Reading a minibinder interface with gluconokinase

The target is bacterial gluconokinase.

Target sequence: MIVLVMGVSGAGKTTVGARLARELGWELVDADDFHPAANIEKMRAGKPLDDRDRAPWIAALAARIRQLLDEGRGAVIACSALKAAYRAQLLVDPARMRLVHLTGDPALIAARLSARKDHFMPPGLLSTQLAALEPPEDAIRADVGGTPEEIVAAVRRALGV

Starting binder sequence: MTEEEREFEKLYDKAVSFAKRMAERFAGSPKIHSVILDYIKRFKELKRRGASLKELLELLEKFETMLQNAQ

Folding the sequences together gives this model.
Amino acid sequence: MIVLVMGVSGAGKTTVGARLARELGWELVDADDFHPAANIEKMRAGKPLDDRDRAPWIAALAARIRQLLDEGRGAVIACSALKAAYRAQLLVDPARMRLVHLTGDPALIAARLSARKDHFMPPGLLSTQLAALEPPEDAIRADVGGTPEEIVAAVRRALGV
Amino acid sequence: MTEEEREFEKLYDKAVSFAKRMAERFAGSPKIHSVILDYIKRFKELKRRGASLKELLELLEKFETMLQNAQ
Repeated sequence: MIVLVMGVSGAGKTTVGARLARELGWELVDADDFHPAANIEKMRAGKPLDDRDRAPWIAALAARIRQLLDEGRGAVIACSALKAAYRAQLLVDPARMRLVHLTGDPALIAARLSARKDHFMPPGLLSTQLAALEPPEDAIRADVGGTPEEIVAAVRRALGV
Repeated sequence: MTEEEREFEKLYDKAVSFAKRMAERFAGSPKIHSVILDYIKRFKELKRRGASLKELLELLEKFETMLQNAQ
């Protein structure tokens, strides 16, 4: 089984994904590790990535997922996967894959993005992510209202693992 | 201190604190983590050379775009 953990920035994909993978003894695959050097340089320059930039990134991640499936390995994939078209490419074998959407109160997600002490958040970060989100219809919804331990426990119950 | 300088200091402190928290959050993503550390260095250089509030706002906008790209 491969589990794709998606959500907006600040939803806890890496924290929840890493704990889930550790508890299951599975590999954690972070989608950000698959960006080509050109995309990293655009990020350094503060330039937006477009669909042409993301195409080789999605292809590389899909190839890794296919390799893990072919090897019969369990894994957790941490990827925002906000667009349905990207999810369609990443869900290479839906019968052997599950989609988990970390979602919940936007105010809580905003608080996690800003340090509680300073309450700072860049003006458009979360709103742009939420506007880009094309919500999946058949994902396991995981409420971000708990601790990472509680969220992972709920996800494991829903997955039956 | 001018009003612009006061605004710079307040925004600078918040931006660097937020960027450091983002560096911790992306510690498991070496490529993104390295980019965030570069932004922290660039924020600190703006303060060191007495850059304008406009320059700080422009760098913060670039940082926000970078965080949008890290998905």

All structures here are computed, and every effect on binding is an estimate that no experiment has tested.

We begin with p.Glu64Leu, in the binder's third helix. Glu64 rests against target Pro122, Gly124 and Leu125, and hydrogen-bonds to the backbone of the latter two. Is this mutant a gain or a loss for binding, in your view?

Prediction: Seemingly a loss. Leucine keeps only the contact with Pro122. Its side chain cannot accept hydrogen bonds, which probably matters beside exposed target backbone. The starting design remains the parent, the best design so far and the one we build on.

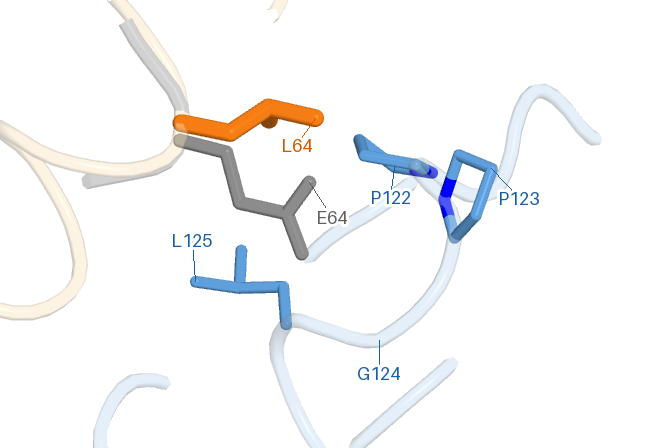
The p.Glu64Leu site beside target Pro122 to Leu125, with the old side chain in gray, the new one in orange and target residues in blue. The close-ups each come from a single predicted structure, whose polar contacts are dashed; the text follows the consensus of the predictions, so the two can differ.

Along the same helix, binder Lys62 lies against target Gly46. Which direction does affinity move with p.Lys62Val?

Prediction: Downward, and steeply. Valine only grazes target Ala45 and Gly46, and new polar contacts elsewhere do not compensate. A short, branched side chain may lack the reach needed here, and it also suits a helix less well than lysine.

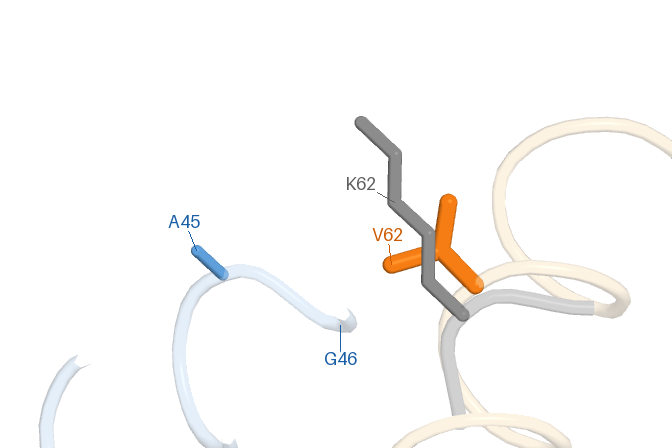
The p.Lys62Val site with target Ala45 and Gly46.

Now take p.Phe18Gln with p.Met66Val. Phe18, in the binder's first helix, nestles against target Leu113, Phe120 and Pro122, while Met66, in the third, meets target Met43. Good or bad for binding?

Prediction: Bad. Gln18 retains Phe120 and hydrogen-bonds to the backbone of target Asp118, but gives up Leu113 and Pro122. Val66 hardly reaches Met43. Both replacements shrink a hydrophobic contact, so either could be responsible.

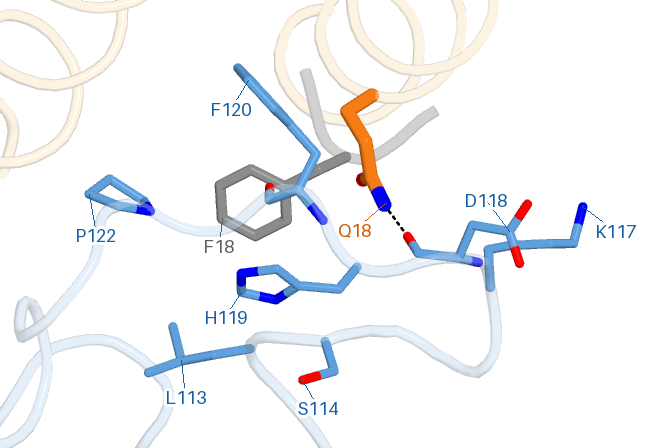
The p.Phe18Gln site with target residues including Leu113, Asp118, Phe120 and Pro122.

Consider p.Lys62Thr with p.Thr65Asn. Binder Lys62 touches target Gly46, and Thr65, a helical turn away, lies along target Gly46, Lys47 and Pro48. Would you call this a gain or a loss?

Prediction: Seemingly a large loss. Thr62 still touches Gly46 and Asn65 hydrogen-bonds to its backbone, but the contacts with Lys47 and Pro48 disappear. That lost coverage may matter, as may another short, branched residue at 62; this mutant cannot separate the two.

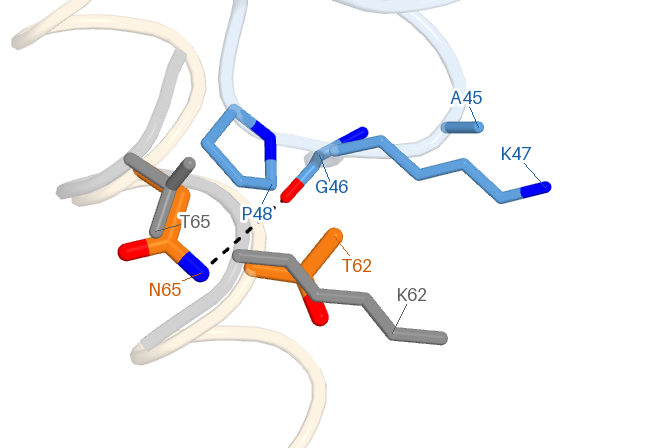
The p.Lys62Thr and p.Thr65Asn sites with target Ala45 to Pro48.

Staying with binder Lys62 and its contact with target Gly46, which way does affinity move with p.Lys62Arg?

Prediction: Nowhere; it stays about put. Arginine preserves the Gly46 contact. So did threonine, which suggests that length, positive charge or helix preference counts for more than the contact alone. The parent keeps its lysine.

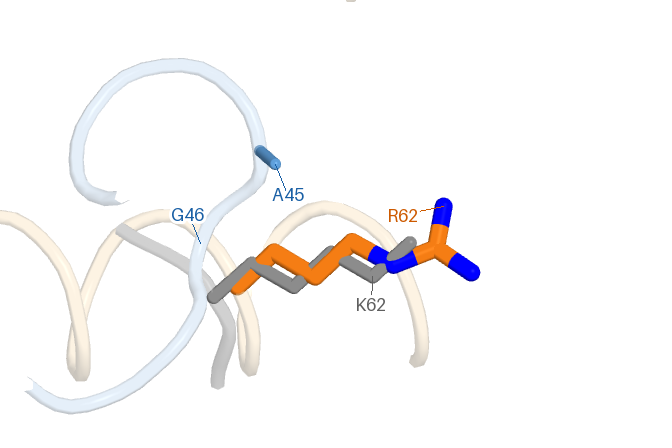
The p.Lys62Arg site with target Ala45 and Gly46.

Next come p.Ser17Ala and p.Ser34Asp. Ser17, in the binder's first helix, has no lasting contact with the target, and Ser34, in the second, only brushes target Arg44. Good or bad for binding?

Prediction: Good. The contacts do not explain it, being essentially unchanged. Alanine may steady the helix, or aspartate may be drawn to the positive Arg44, but neither replacement is tested alone. Both enter the new parent.

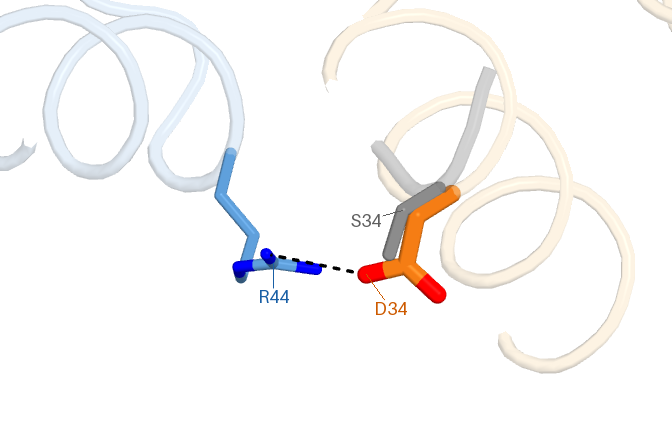
The p.Ser34Asp site with target Arg44.

What about p.Leu60Tyr with p.Gln68Trp, both in the binder's third helix? Leu60 touches target Phe120. Gln68 lies against target Leu125 and Thr128, hydrogen-bonds to the backbone of Gly124, and bonds through its own backbone to Gln129. Is this a gain or a loss?

Prediction: Seemingly a heavy loss. Tyr60 leaves Phe120 and just skims target Pro122. Trp68 lies against Leu125, Thr128 and Gln129 without the former hydrogen bonds, and binder Glu64 loses Pro122. One or both rings may be too bulky for the helix to sit as before.

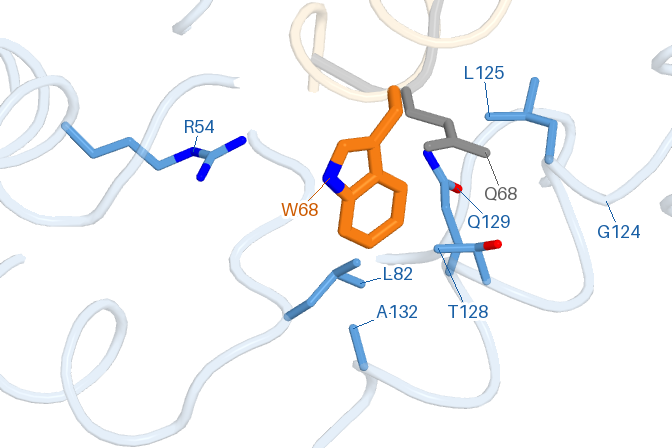
The p.Gln68Trp site with target residues including Gly124, Leu125, Thr128 and Gln129.

In the binder's second helix, Tyr39 leans on target Arg44 and hydrogen-bonds to the backbone of Met43, Arg44 and Gly46. Where does affinity go with p.Tyr39Arg?

Prediction: Sharply downward. Arginine bonds only to the Arg44 backbone, and binder Arg42 loses its own bond there. The rigid ring probably holds tyrosine's hydroxyl in position, whereas arginine is flexible and brings positive charge to an already positive neighbor.

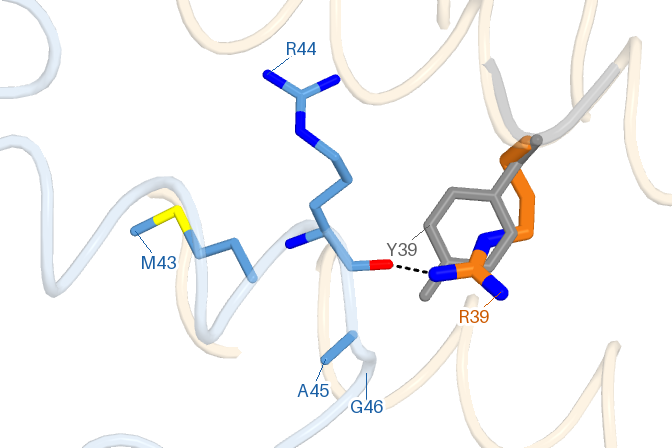
The p.Tyr39Arg site with target Met43 to Gly46.

Back in the first helix, the parent's Phe18 contacts target Ser114, Phe120 and Pro122. Is p.Phe18His good or bad for binding?

Prediction: Very bad. Histidine still meets Phe120 and Pro122 but loses Ser114, and binder Gln68 loses its bond to target Gly124. Together with the glutamine mutant, this suggests that the patch prefers a large hydrophobic ring to a smaller, polar group.

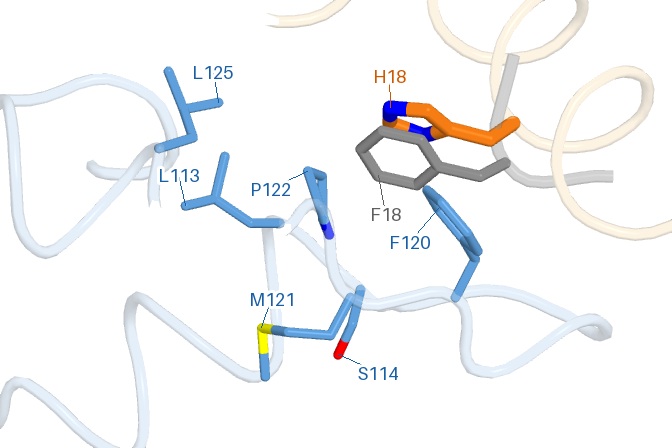
The p.Phe18His site with target residues including Ser114, Phe120 and Pro122.

Near the end of the binder's third helix, Asn69 touches target Met43, Pro48 and Leu49, and hydrogen-bonds to the backbone of Lys47 and Leu49. Do you expect a gain or a loss from p.Asn69Asp?

Prediction: Seemingly a gain. Aspartate lets go of Lys47 and Pro48, but keeps Met43 and Leu49 and forms a salt bridge with target Arg54. Adding a complementary charge with almost no change in shape is the likely benefit. Asp69 joins the parent.

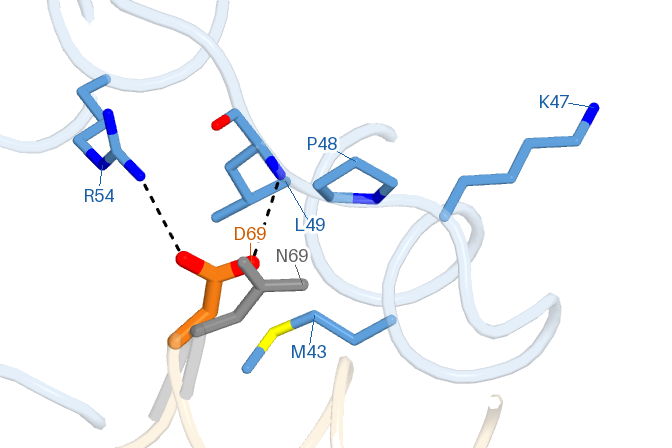
The p.Asn69Asp site with target Met43, Lys47, Pro48, Leu49 and Arg54.

Now combine p.Arg21Lys with p.Gln71Asn. In this parent, Arg21 of the first helix makes only a glancing contact with target Arg116. Gln71, the binder's C-terminal residue, touches target Asp32 and Trp57 and hydrogen-bonds to Asp32 and Ser80. Which direction does affinity move?

Prediction: Upward. Lys21 settles against target Ser114 and Ala115, bonding to the Ser114 backbone. Asn71 leaves Trp57 but nestles among target Lys13, Asp32 and Cys79, with hydrogen bonds to Lys13, Asp30, Asp32, Ala78 and Ser80. The shorter amide appears to fit this polar pocket well, though either replacement could supply the gain. Both are carried forward.

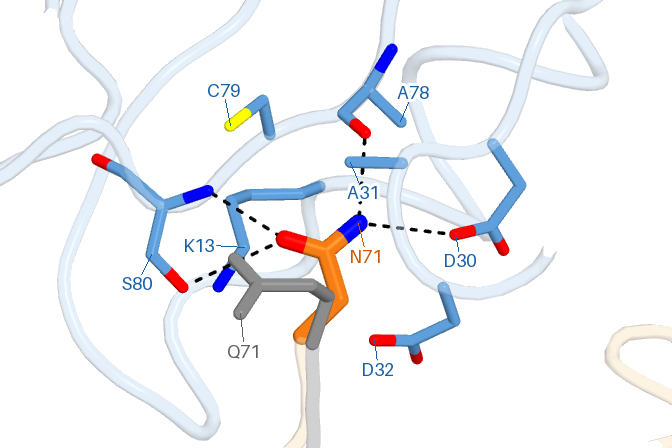
The p.Gln71Asn site with target residues including Lys13, Asp30, Asp32, Ala78 and Ser80.

Take p.Asp38Thr with p.Leu60Ala. Asp38, in the binder's second helix, rests on target Arg44, while Leu60 now only skirts target Phe120 and Pro122. Good or bad for binding?

Prediction: Bad. Thr38 stays against Arg44 and hydrogen-bonds to it, while Ala60 has no persistent target contact. Removing a negative charge beside arginine may cost something, and so may removing a leucine that could support the binder's own fold.

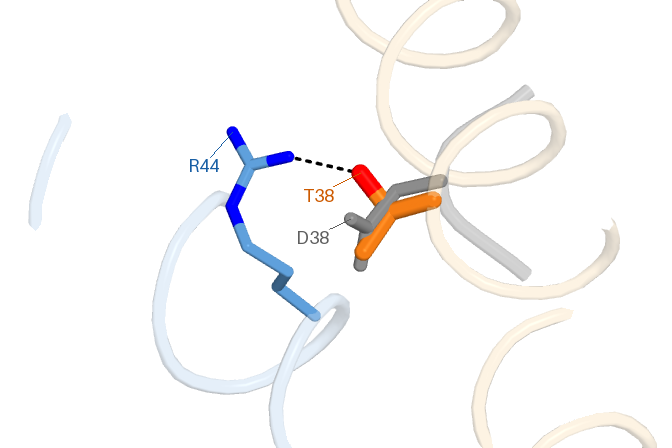
The p.Asp38Thr site with target Arg44.

Now try p.Gln68His with p.Asn71Thr. Binder Gln68 lies against target Leu125 and Thr128, hydrogen-bonding to the Leu125 backbone and to Gln129. Asn71 occupies the pocket around target Lys13, Asp30, Asp32, Ala78 and Ser80. Gain or loss, in your view?

Prediction: Seemingly a large loss. His68 holds Thr128 and Gln129 but releases Leu125. Thr71 remains near Lys13 and Cys79, yet hydrogen-bonds only to Asp32. Binder Lys21 also loses its bond to target Ser114. The thinner polar network is a plausible cause, though neither replacement can be singled out.

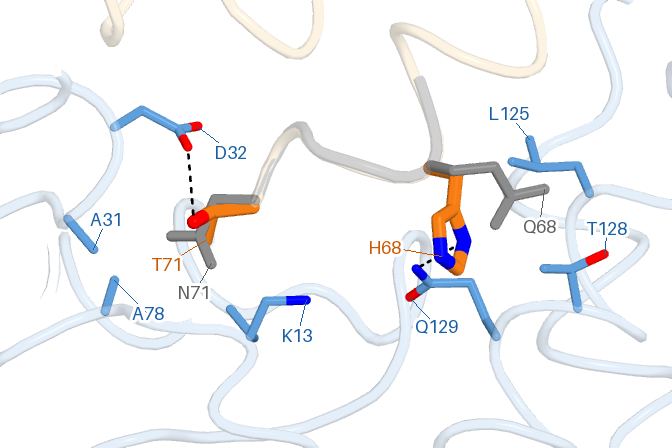
The p.Gln68His and p.Asn71Thr sites with target residues including Lys13, Asp32, Leu125 and Gln129.

Binder Asp13, in the first helix, just grazes target Arg116, and binder Asp34 does the same to target Arg44. Which way does affinity move with p.Asp13Glu and p.Asp34Leu?

Prediction: Nowhere to speak of. Glu13 makes no lasting contact, and Leu34 remains on the fringe of Arg44. Both positions seem tolerant, which casts doubt on charge at 34 as the source of the earlier gain. The parent stands.

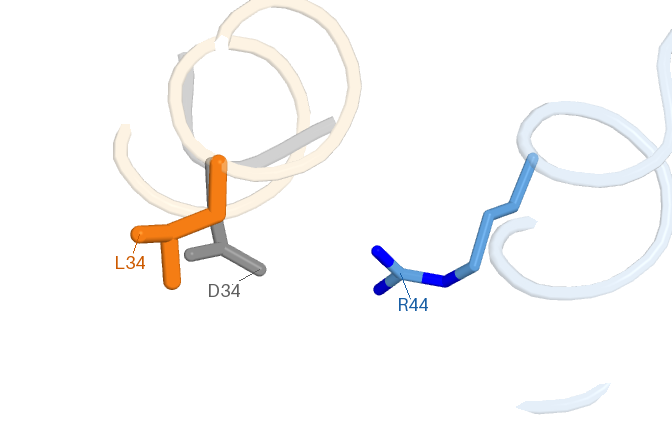
The p.Asp34Leu site with target Arg44.

Return to binder Gln68, with its contacts to target Leu125, Thr128 and Gln129. Good or bad for binding: p.Gln68Asn?

Prediction: Neither good nor bad. Asparagine still touches Leu125 and Thr128, and its backbone still bonds to Gln129. The other hydrogen bonds go, but binder Glu64 picks up target Gly124, perhaps compensating. Either amide seems acceptable, and the parent keeps glutamine.

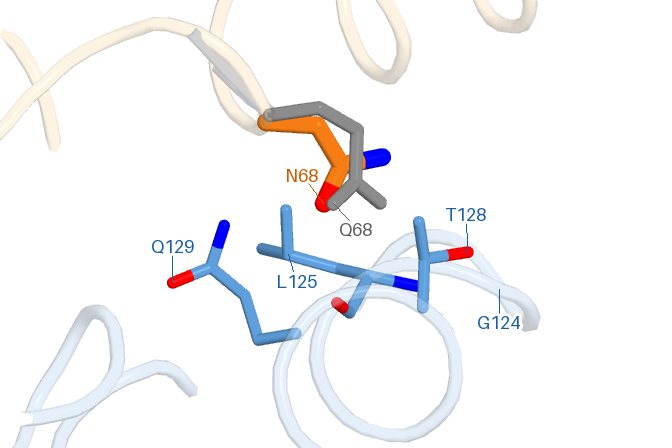
The p.Gln68Asn site with target Gly124, Leu125, Thr128 and Gln129.

In the binder's second helix, Arg42 hydrogen-bonds to the backbone of target Arg44. Would you judge p.Arg42Lys a gain or a loss?

Prediction: Seemingly neither; a wash. Lysine makes the same bond, while binder Asp38 shifts to a salt bridge with Arg44. Either long hydrogen-bond donor apparently serves, and the parent is unchanged.

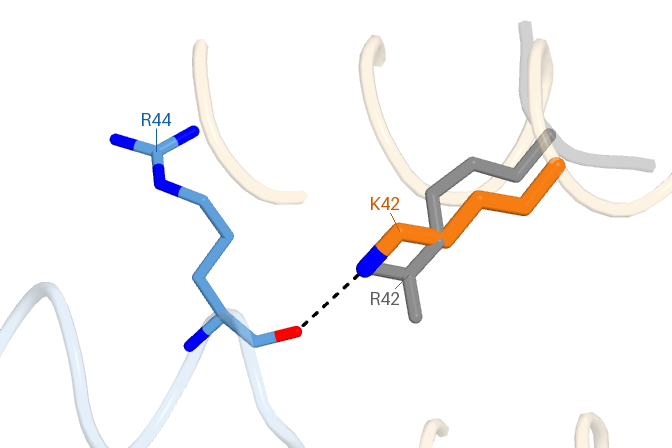
The p.Arg42Lys site with target Arg44.

The best design overall therefore carries p.Ser17Ala, p.Arg21Lys, p.Ser34Asp, p.Asn69Asp and p.Gln71Asn. It is predicted to bind far better than the starting design, with a confidently modeled interface.

Final binder sequence: MTEEEREFEKLYDKAVAFAKKMAERFAGSPKIHDVILDYIKRFKELKRRGASLKELLELLEKFETMLQDAN

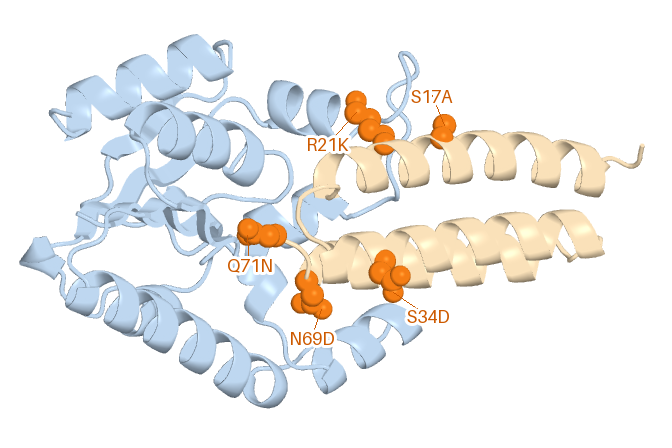
The whole final complex, with the target in pale blue, the binder in pale orange and the side chains that differ from the start as orange spheres.

So what does this target want from a binder? In the first helix, the predictions favor a large hydrophobic ring, Phe18, against target Phe120 and Pro122, with Leu11 and Lys14 also covering Phe120. In the second, they favor Tyr39 reaching the backbone around target Arg44, supported by arginine or lysine at 42. In the third, they favor a long basic residue at 62, Glu64 beside the backbone of target Leu125, and Asp69 paired with target Arg54.

Less certainly, because the evidence comes largely from combined replacements, they favor an amide at binder position 68, Asn71 in the polar pocket around target Asp30 and Ser80, Lys21 beside target Ser114, and keeping Asp38, Leu60, Thr65 and Met66. Binder positions 13 and 34 appear to allow some freedom.

The predictions argue against polar substitutes at 18, arginine at 39, short branched residues at 62, leucine at 64, and bulky rings placed together at 60 and 68. They favor side chains that fit the space and supply the hydrogen bond or opposite charge that the neighboring target surface can use.